The starting design is an antibody Fv modelled against a sigma factor-like helix-turn-helix DNA-binding protein from Actinomycetes.

Target: EPSISTAPDRVAAVLGALPDNYRRILELRFLQTKSIKESAAELGVSVANAKVLQHRALRLAAQINEKGEP

Starting design: VH: QVQLQESGPGLVKPSETLSLTCTVSGGSVSNYFLSWIRQPPGKGLEWIGYILSNVYSNYNPSLKSRVTISVDTAKNQFSLNLNSVTAADTAVYYCARSLNKFLEFFAPSRAMAVWGQGTPVTVSS VL: DIVMTQSPLSLPVTPGEPASMSCRSSQSLLTDEGENLLDWYLQKPGQSPQLLIYLASNRFSGVSDRFSGSGSGTNFTLKISRVEAEDVGVYYCMQSMNGQITFGPGTKVDIK

A model of the two together, with the target as the first chain:
């Protein structure tokens, strides 16, 4: 019988450790599944800047997730 | 392997709150989208809402004012509260867990890979 | 809100022959990354729904290769290459764009 896991809540940990603007672009793009164009408009930035922000946010999220690995 | 089981009262009086719990065994509630779906008699499937790790939730706009979904990681359960029920809320209620963990590839899919058996709920005086 | 339609609503089939059904959305389900947020489920009589196809064309683990999904944007198709008696049930498509989920009305497949 499999036991209930106490696996860490990685989503909350990763998102909580991100700077606000990084977290916000990832939420718009990947939780709300908005386009980069829609996300840029909501953030009040250019599409080019939103793409850069997303790239940096994904890199930092990956780094945070890897450091949390046992 | 992973199993989901709905539990709760089968009969609820109008104007009261419907409360259901989904217990997950053989797997975890953490980092997955956890959904509630219902099916009125003889009708199709209607999405109620989902929750991800108590961080993000979203609900069917037609039910949003009356519904809350929550997760209890310690008990490996998630729950549905639907307020102010009427006969229109009579349905079989299902819980479901998504195919992938969200952080794995930042996967866009909300596909529901594991479903409970469903629990019938009747709203009647 | 995205409206989902399915056709036909009733699909009588003959065992051994192919079957096809469609699902349409009022808005594009295609993401910037080129994935379609459209899934297919089968609900056999008296059972819970089961996942068949996710992201328009990916078969879920354990699903027969007789099932295939295709399409993009607003128009999607589920095909069964050779119908078997166990394929009877209601087939639902589901969209998950904009953080919302909507099921189609279903296509009921019966053996004639």
């Amino acid at each position: 019988e499999p036991s209930i896991s106490t696996a860490p809540d990685r989503v909350a940990a990763v998102l909580g450790a991100l700077p606000d603007n990084y977290r916000r672009i990832l939420e718009l793009r990947f939780l709300q599944t908005k386009s980069i164009k829609e996300s840029a408009a909501e953030l009040g930035v250019s599409v080019a800047n939103a793409k850069v922000l997303q790239h940096r946010a994904l890199r930092l999220a990956a780094q945070i997730n890897e450091k949390g690995e046992p | 392997q992973v199993q989901l089981q709905e539990s709760g009262p089968g009969l609820v009086k109008p104007s009261e709150t419907l409360s259901l719990t989904c217990t997950v065994s053989g797997g975890s509630v953490s980092n997955y989208f956890l959904s509630w779906i219902r099916q009125p008699p003889g009708k199709g499937l209607e999405w109620i809402g989902y929750i991800l790790s108590n961080v993000y939730s979203n609900y069917n706009p037609s039910l949003k004012s009356r519904v809350t979904i929550s997760v209890d990681t310690a008990k490996n359960q998630f729950s549905l509260n639907l307020n102010s029920v009427t006969a229109a809320d009579t349905a079989v209620y299902y819980c479901a867990r998504s195919l992938n963990k969200f952080l794995e590839f930042f996967a866009p899919s909300r596909a529901m890979a594991v479903w409970g058996q469903g629990t019938p709920v009747t709203v009647s005086s | 809100d995205i409206v989902m339609t399915q056709s036909p609503l009733s699909l009588p089939v003959t065992p051994g022959e192919p079957a096809s059904m469609s699902c349409r959305s009022s808005q594009s389900l295609l993401t910037d990354e080129g994935e379609n947020l459209l899934d297919w489920y089968l609900q056999k009589p008296g059972q819970s729904p089961q996942l068949l196809i996710y992201l328009a064309s990916n078969r879920f683990s354990g699903v027969s290769d007789r099932f295939s999904g295709s399409g993009s944007g607003t128009n999607f198709t589920l095909k069964i290459s050779r119908v078997e008696a166990e394929d009877v049930g209601v087939y639902y498509c589901m969209q998950s764009m904009n953080g919302q989920i909507t099921f189609g009305p279903g296509t009921k497949v019966d053996i004639k």

All structures and outcomes here come from computation rather than experiment. Binder residues carry H: or L: for the heavy or light chain and are numbered sequentially, not by an antibody scheme; target residues have no prefix.

The heavy chain covers helical surfaces around V11 and around F30 and L31, combining hydrophobic contacts with hydrogen bonds to the target's backbone. The light chain lies alongside, meeting R29 and the stretch from Q32 to I36. Each candidate is built on the running best, initially this design.

## Candidate 1

H:P108->T replaces a CDR-H3 proline that has no lasting contact with the target. I'd call it a predicted winner for binding, and it is carried forward. Threonine rests against F30 and T33, which apparently outweighs the loss of H:N31's hydrogen bonds to the target backbone.

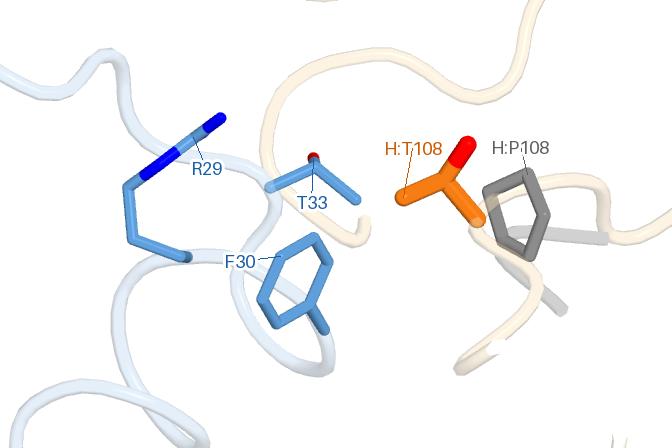
H:P108->T, with the old side chain gray, the new one orange, and target residues R29, F30 and T33 blue. Only one of the repeated predictions is pictured each time, with dashes for its possible hydrogen bonds; the text counts only contacts that most of the models share.

## Candidate 2

H:R110->S shortens the CDR-H3 arginine that hydrogen-bonds to the backbone of F30 and L31. Due to this substitution, the modelled interaction is severely undermined. Serine makes no stable contact, H:Y56 loses its bond to L31, and H:F106 leaves L26 and A61. Arginine's long reach probably anchors these neighbouring contacts too.

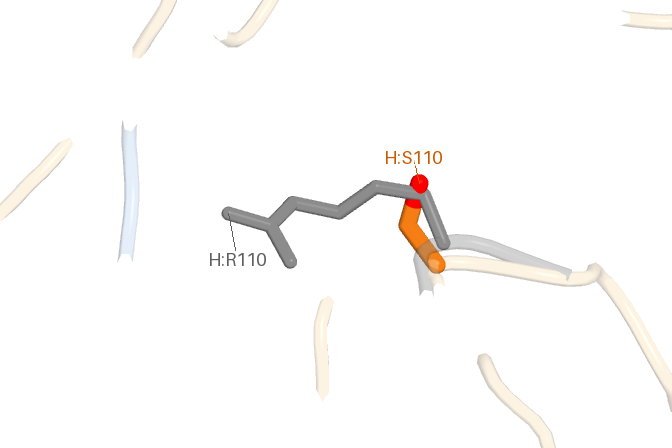
H:R110->S, with the old binder superimposed on the new pose and no target residue near enough to draw.

## Candidate 3

H:L103->S puts a small polar residue where CDR-H3 lies against R10, V11 and V14. In this variant, the binder's predicted hold is weaker. Serine only grazes V11, and new contacts elsewhere seem unable to replace leucine's coverage of the helix.

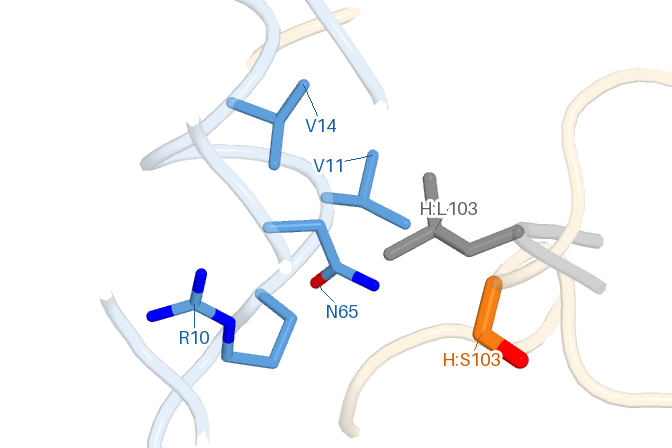
H:L103->S beside target residues R10, V11, V14 and N65.

## Candidate 4

H:T108->P restores proline where threonine meets F30 and T33. In CDR-L3, L:M97->L changes a residue that brushes T33, and L:N98->R one whose backbone bonds to it. Per the model, binding moves downward from the running best. L:R98 keeps that bond and adds a salt bridge to E38, while H:P108 and L:L97 only skim T33. Given the first candidate, losing threonine is the likeliest cost.

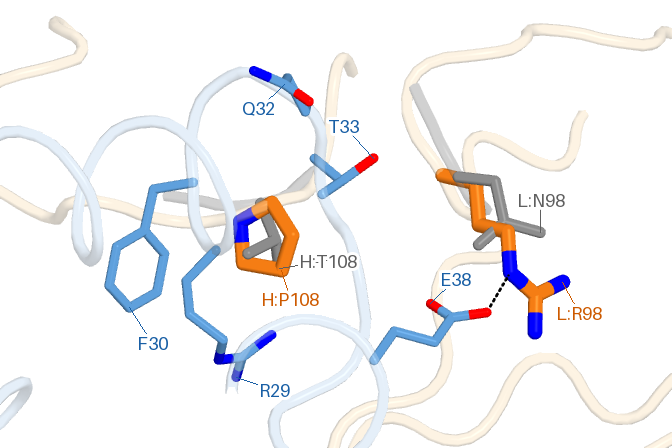
L:N98->R and H:T108->P with target residues R29, F30, Q32, T33 and E38.

## Candidate 5

H:Y56->G removes a CDR-H2 tyrosine that lies on L31 and Q32 and bonds to L31's backbone, while L:S96->E adds charge where CDR-L3 grazes T33. The variant is predicted to be a far worse binder than the running best. It has no reliable placement on the target, so contacts cannot explain the result, though losing the ring is a plausible cause.

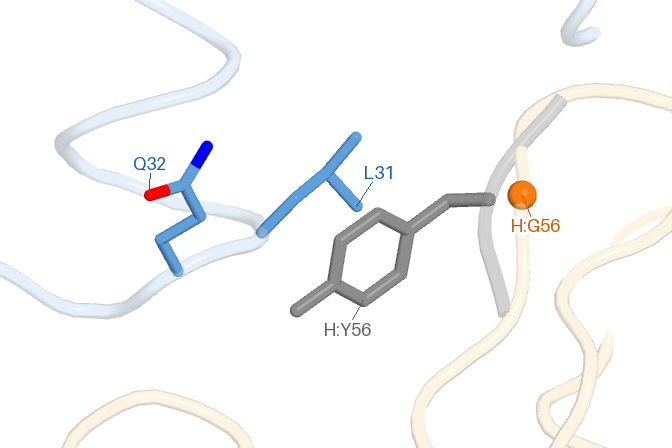
H:Y56->G near target residues L31 and Q32, with the variant overlaid on the earlier pose.

## Candidate 6

H:L103->M changes the leucine on R10, V11 and V14, and L:E33->Y replaces the CDR-L1 glutamate salt-bridged to R29. Together they greatly weaken predicted binding. Methionine keeps the valines but loses R10; tyrosine leans on R29, whose salt bridge passes to L:D32. These modest shifts do not readily explain so large a drop.

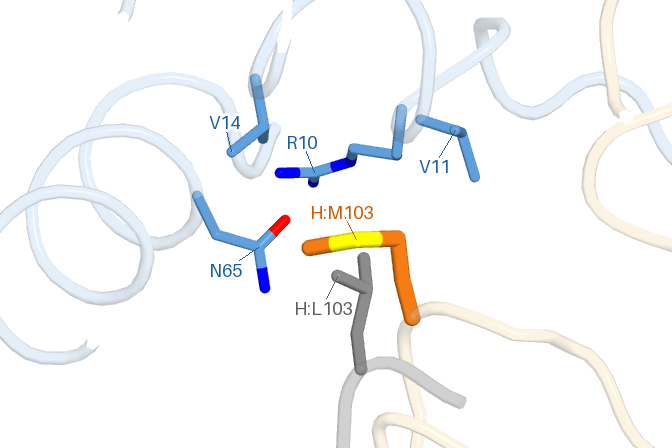
H:L103->M beside target residues R10, V11, V14 and N65.

## Candidate 7

H:S53->T adds a methyl group to a CDR-H2 residue hydrogen-bonded to D9, and L:L37->F enlarges a CDR-L1 residue now without stable contact. I'd call the pair neutral for predicted binding, and neither is retained. Threonine keeps the bond and nestles against D9, while phenylalanine reaches T33. Those gains may be offset as H:T108 leaves T33 and H:F106 leaves L26 and A61.

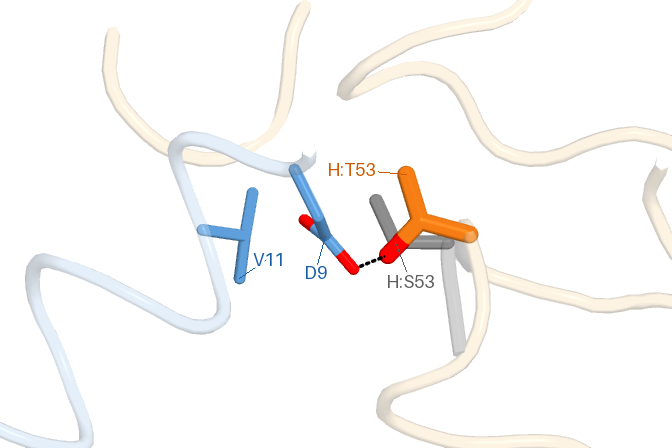
H:S53->T with target residues D9 and V11.

## Candidate 8

H:L103->G removes the side chain covering R10, V11 and V14. Due to this substitution, the computed interaction is undermined. Glycine holds none of them and other contacts persist, which suggests that leucine's nonpolar bulk itself contributes.

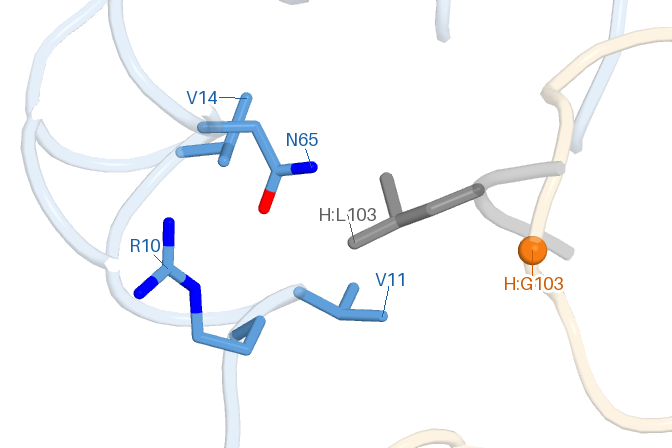
H:L103->G beside target residues R10, V11, V14 and N65.

## Candidate 9

H:L52->P alters CDR-H2's contact with V11, H:Y56->W its contact with L31 and Q32, and H:F106->Y the CDR-H3 ring seated among L26, F30, L58 and A61. In this variant, the expected hold is far weaker, and no trustworthy binding arrangement emerges. Proline could distort the loop, tryptophan could crowd its site, or the new hydroxyl could be buried unpaired; the effects cannot be separated.

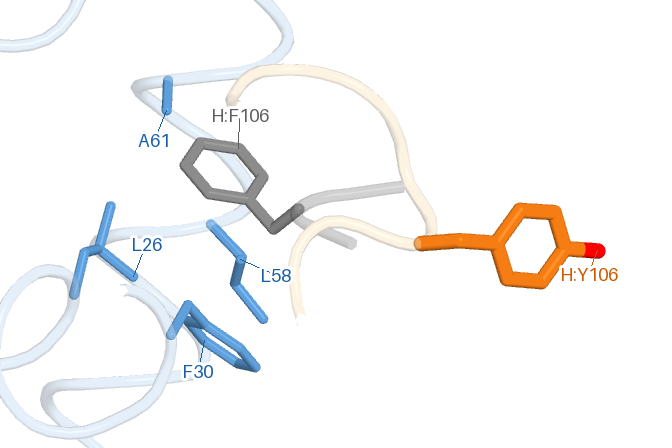
H:F106->Y among target residues L26, F30, L58 and A61, with the variant overlaid on the earlier pose.

## Candidate 10

H:F106->L changes only the ring that meets L26, F30, L58 and A61. Per the model, binding falls below the running best. Leucine retains just L58, so this hydrophobic patch appears to need phenylalanine's breadth as well as its nonpolar character.

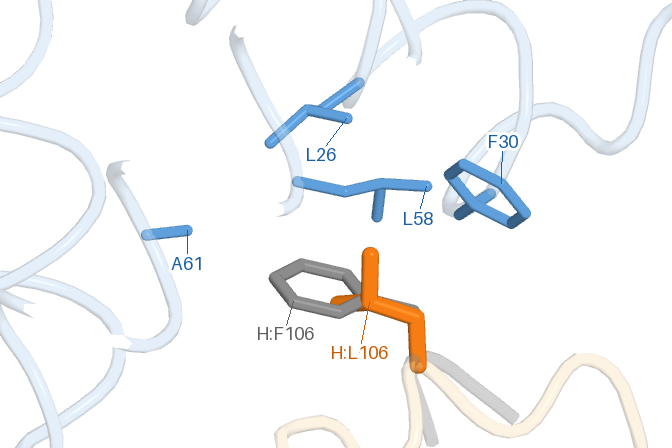
H:F106->L among target residues L26, F30, L58 and A61.

## Candidate 11

H:F33->L replaces a CDR-H1 ring that touches L31. Against this target, the variant is computed to be a much poorer binder than the running best. Leucine loses the contact, and the return of H:N31's bonds to the target backbone does not compensate. The ring may also brace nearby binder loops.

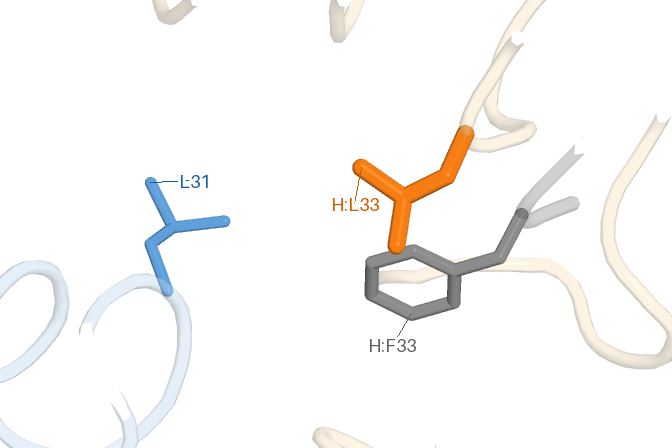
H:F33->L beside target residue L31.

## Candidate 12

H:N54->R changes a CDR-H2 residue that brushes D9. In CDR-L1, L:D32->Y replaces an aspartate that touches S35 and bonds to I36's backbone, and L:E33->G removes R29's salt-bridge partner. The combination sharply weakens modelled binding and leaves the binder's placement uncertain. Removing both acids near R29 is a possible, unisolated cause.

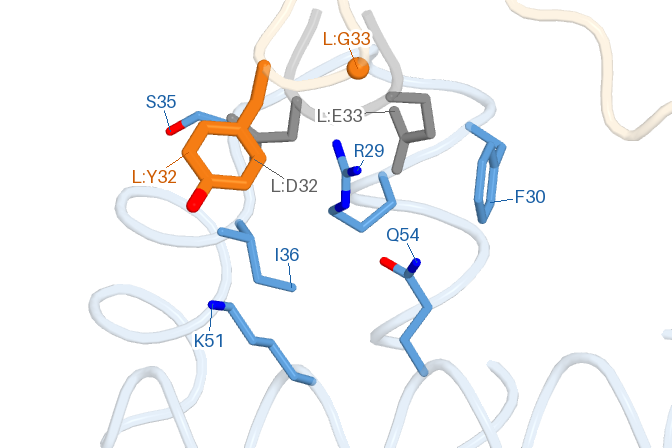
L:D32->Y and L:E33->G with target residues R29, F30, S35, I36, K51 and Q54.

## Candidate 13

H:Y56->D puts an acid in place of the ring on L31 and Q32, while L:D32->Y replaces the aspartate at S35 and I36. I'd call this a heavy loser for predicted binding. No dependable complex is available to inspect, but both substitutions change size and charge at a hydrogen bond to the target backbone, and either could disrupt it.

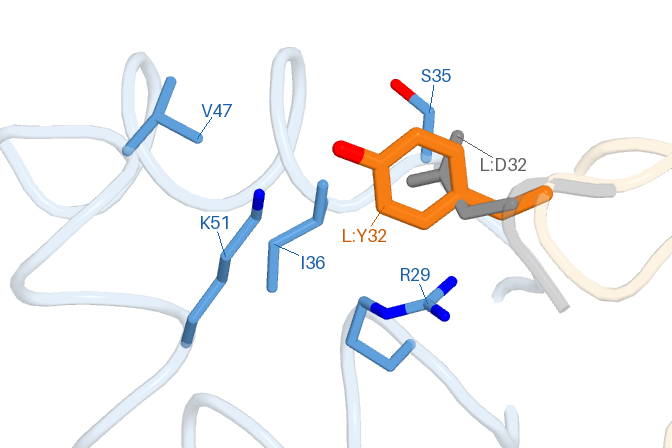
L:D32->Y with target residues R29, S35, I36, V47 and K51.

## Candidate 14

H:T108->A trims the threonine resting on F30 and T33. Due to this substitution, the predicted interaction is undermined. Alanine holds neither, although H:N31 regains its bonds to the target backbone. As with proline, those bonds seem a poor trade for threonine's fit.

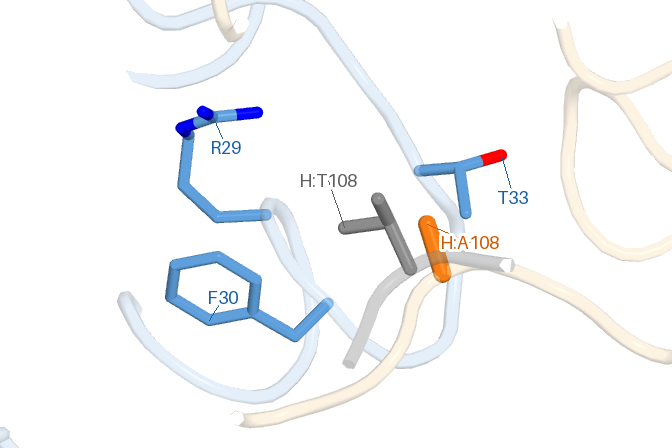
H:T108->A with target residues R29, F30 and T33.

## Candidate 15

H:N31->F enlarges a CDR-H1 residue touching V11, and L:N98->T changes one whose backbone bonds to T33. In this variant, the modelled hold is about unchanged, and the running best stands. The binder shifts: phenylalanine meets R10, V11 and N65, threonine only skims T33, and H:L103 leaves its helix for L26. Gains and losses appear to cancel.

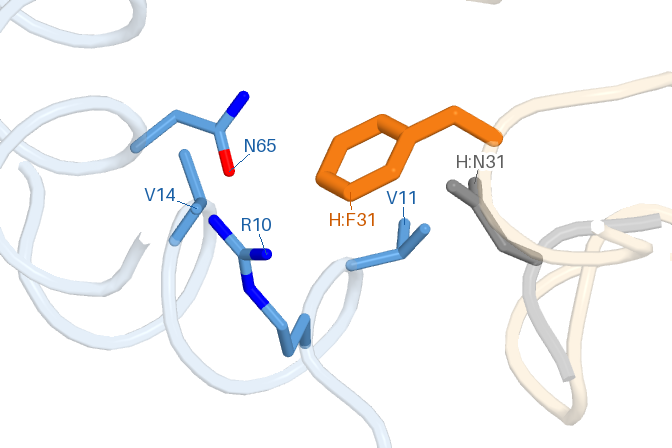
H:N31->F beside target residues R10, V11, V14 and N65.

## Candidate 16

H:Y56->A removes the ring on L31 and Q32, H:F102->L replaces a CDR-H3 ring on F30 and L31, and L:D32->E lengthens the acid at S35 and I36. Per the model, binding drops far below the running best, with no credible docking arrangement. Thinner aromatic coverage of L31 may be responsible, though the longer acid could also fit poorly.

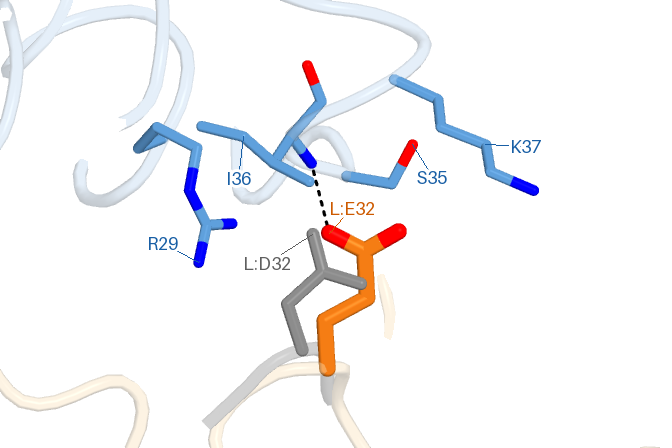
L:D32->E with target residues R29, S35, I36 and K37.

## Candidate 17

H:K101->E reverses a CDR-H3 charge with no lasting target contact, L:E33->F replaces R29's salt-bridge partner, and L:N98->R changes a residue backbone-bonded to T33. The variant is predicted to be a better binder than the running best, and all three substitutions are carried forward.

L:F33 lies against R29 and F30 while L:D32 takes over the salt bridge. L:R98 keeps its backbone bond and pairs with E38, and H:E101 stays out of contact. Added packing and charge pairing plausibly help, but no substitution earns sole credit: L:R98 and a similar ring at L:33 each appeared earlier in a losing combination.

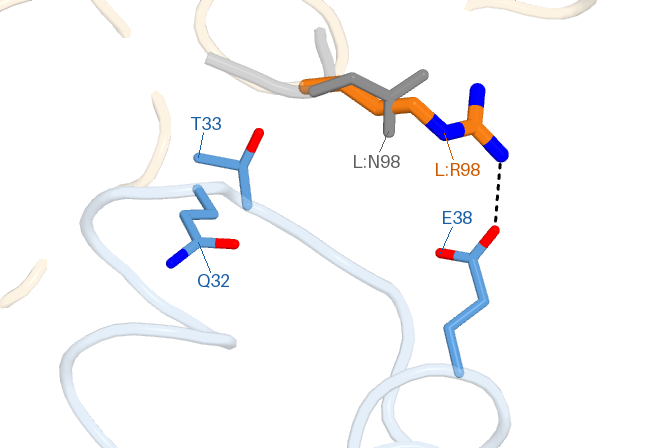
L:N98->R with target residues Q32, T33 and E38.

## Candidate 18

H:L34->G removes a CDR-H1 side chain without stable target contact, and H:N54->Y enlarges a CDR-H2 residue that brushes D9 and A12. The pair strengthens predicted binding and is retained. Tyrosine settles against I4 and D9, and its backbone hydrogen-bonds to D9. Covering this target loop probably helps, although glycine, itself out of contact, could contribute indirectly.

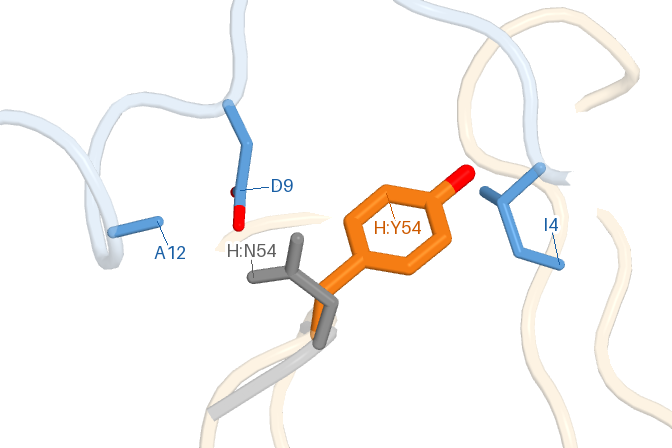
H:N54->Y with target residues I4, D9 and A12.

## The resulting design

Candidate 18 is the overall best, with a confidently modelled interface and far better predicted binding than the start. It carries H:L34->G, H:N54->Y, H:K101->E, H:P108->T, L:E33->F and L:N98->R.

Final design: VH: QVQLQESGPGLVKPSETLSLTCTVSGGSVSNYFGSWIRQPPGKGLEWIGYILSYVYSNYNPSLKSRVTISVDTAKNQFSLNLNSVTAADTAVYYCARSLNEFLEFFATSRAMAVWGQGTPVTVSS VL: DIVMTQSPLSLPVTPGEPASMSCRSSQSLLTDFGENLLDWYLQKPGQSPQLLIYLASNRFSGVSDRFSGSGSGTNFTLKISRVEAEDVGVYYCMQSMRGQITFGPGTKVDIK

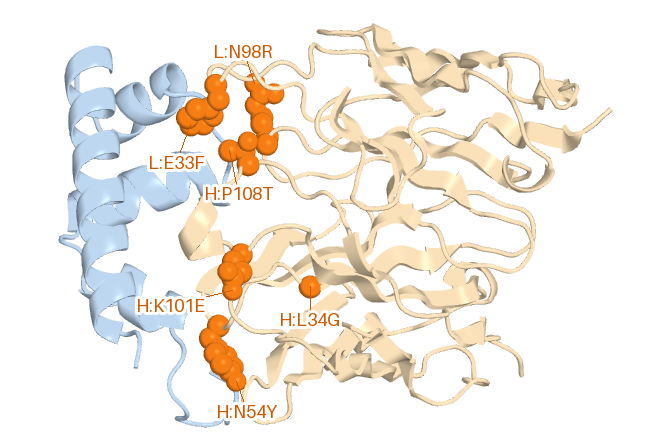
The whole final complex, with the target pale blue, the binder pale orange, and side chains that differ from the start as orange spheres.

The predictions favor a binder that surrounds F30 and L31. Single substitutions support a long hydrogen-bond donor, H:R110, for their backbone; a broad ring, H:F106, across L26, F30, L58 and A61; and a small branched residue, H:T108, against F30 and T33. They also support nonpolar bulk at H:L103 over V11 and V14, and the ring of H:F33, although its contact with L31 is not evident in the final complex.

With evidence only from combined substitutions, the predictions also favor aromatics at H:Y56 and H:F102 around L31, H:Y54 by I4 and D9, and L:F33 by R29 and F30, along with complementary charges from L:D32 to R29 and L:R98 to E38. They argue against shrinking the central side chains, and for caution in replacing H:Y56 or L:D32, since every candidate that changed either lost a reliable placement on the target.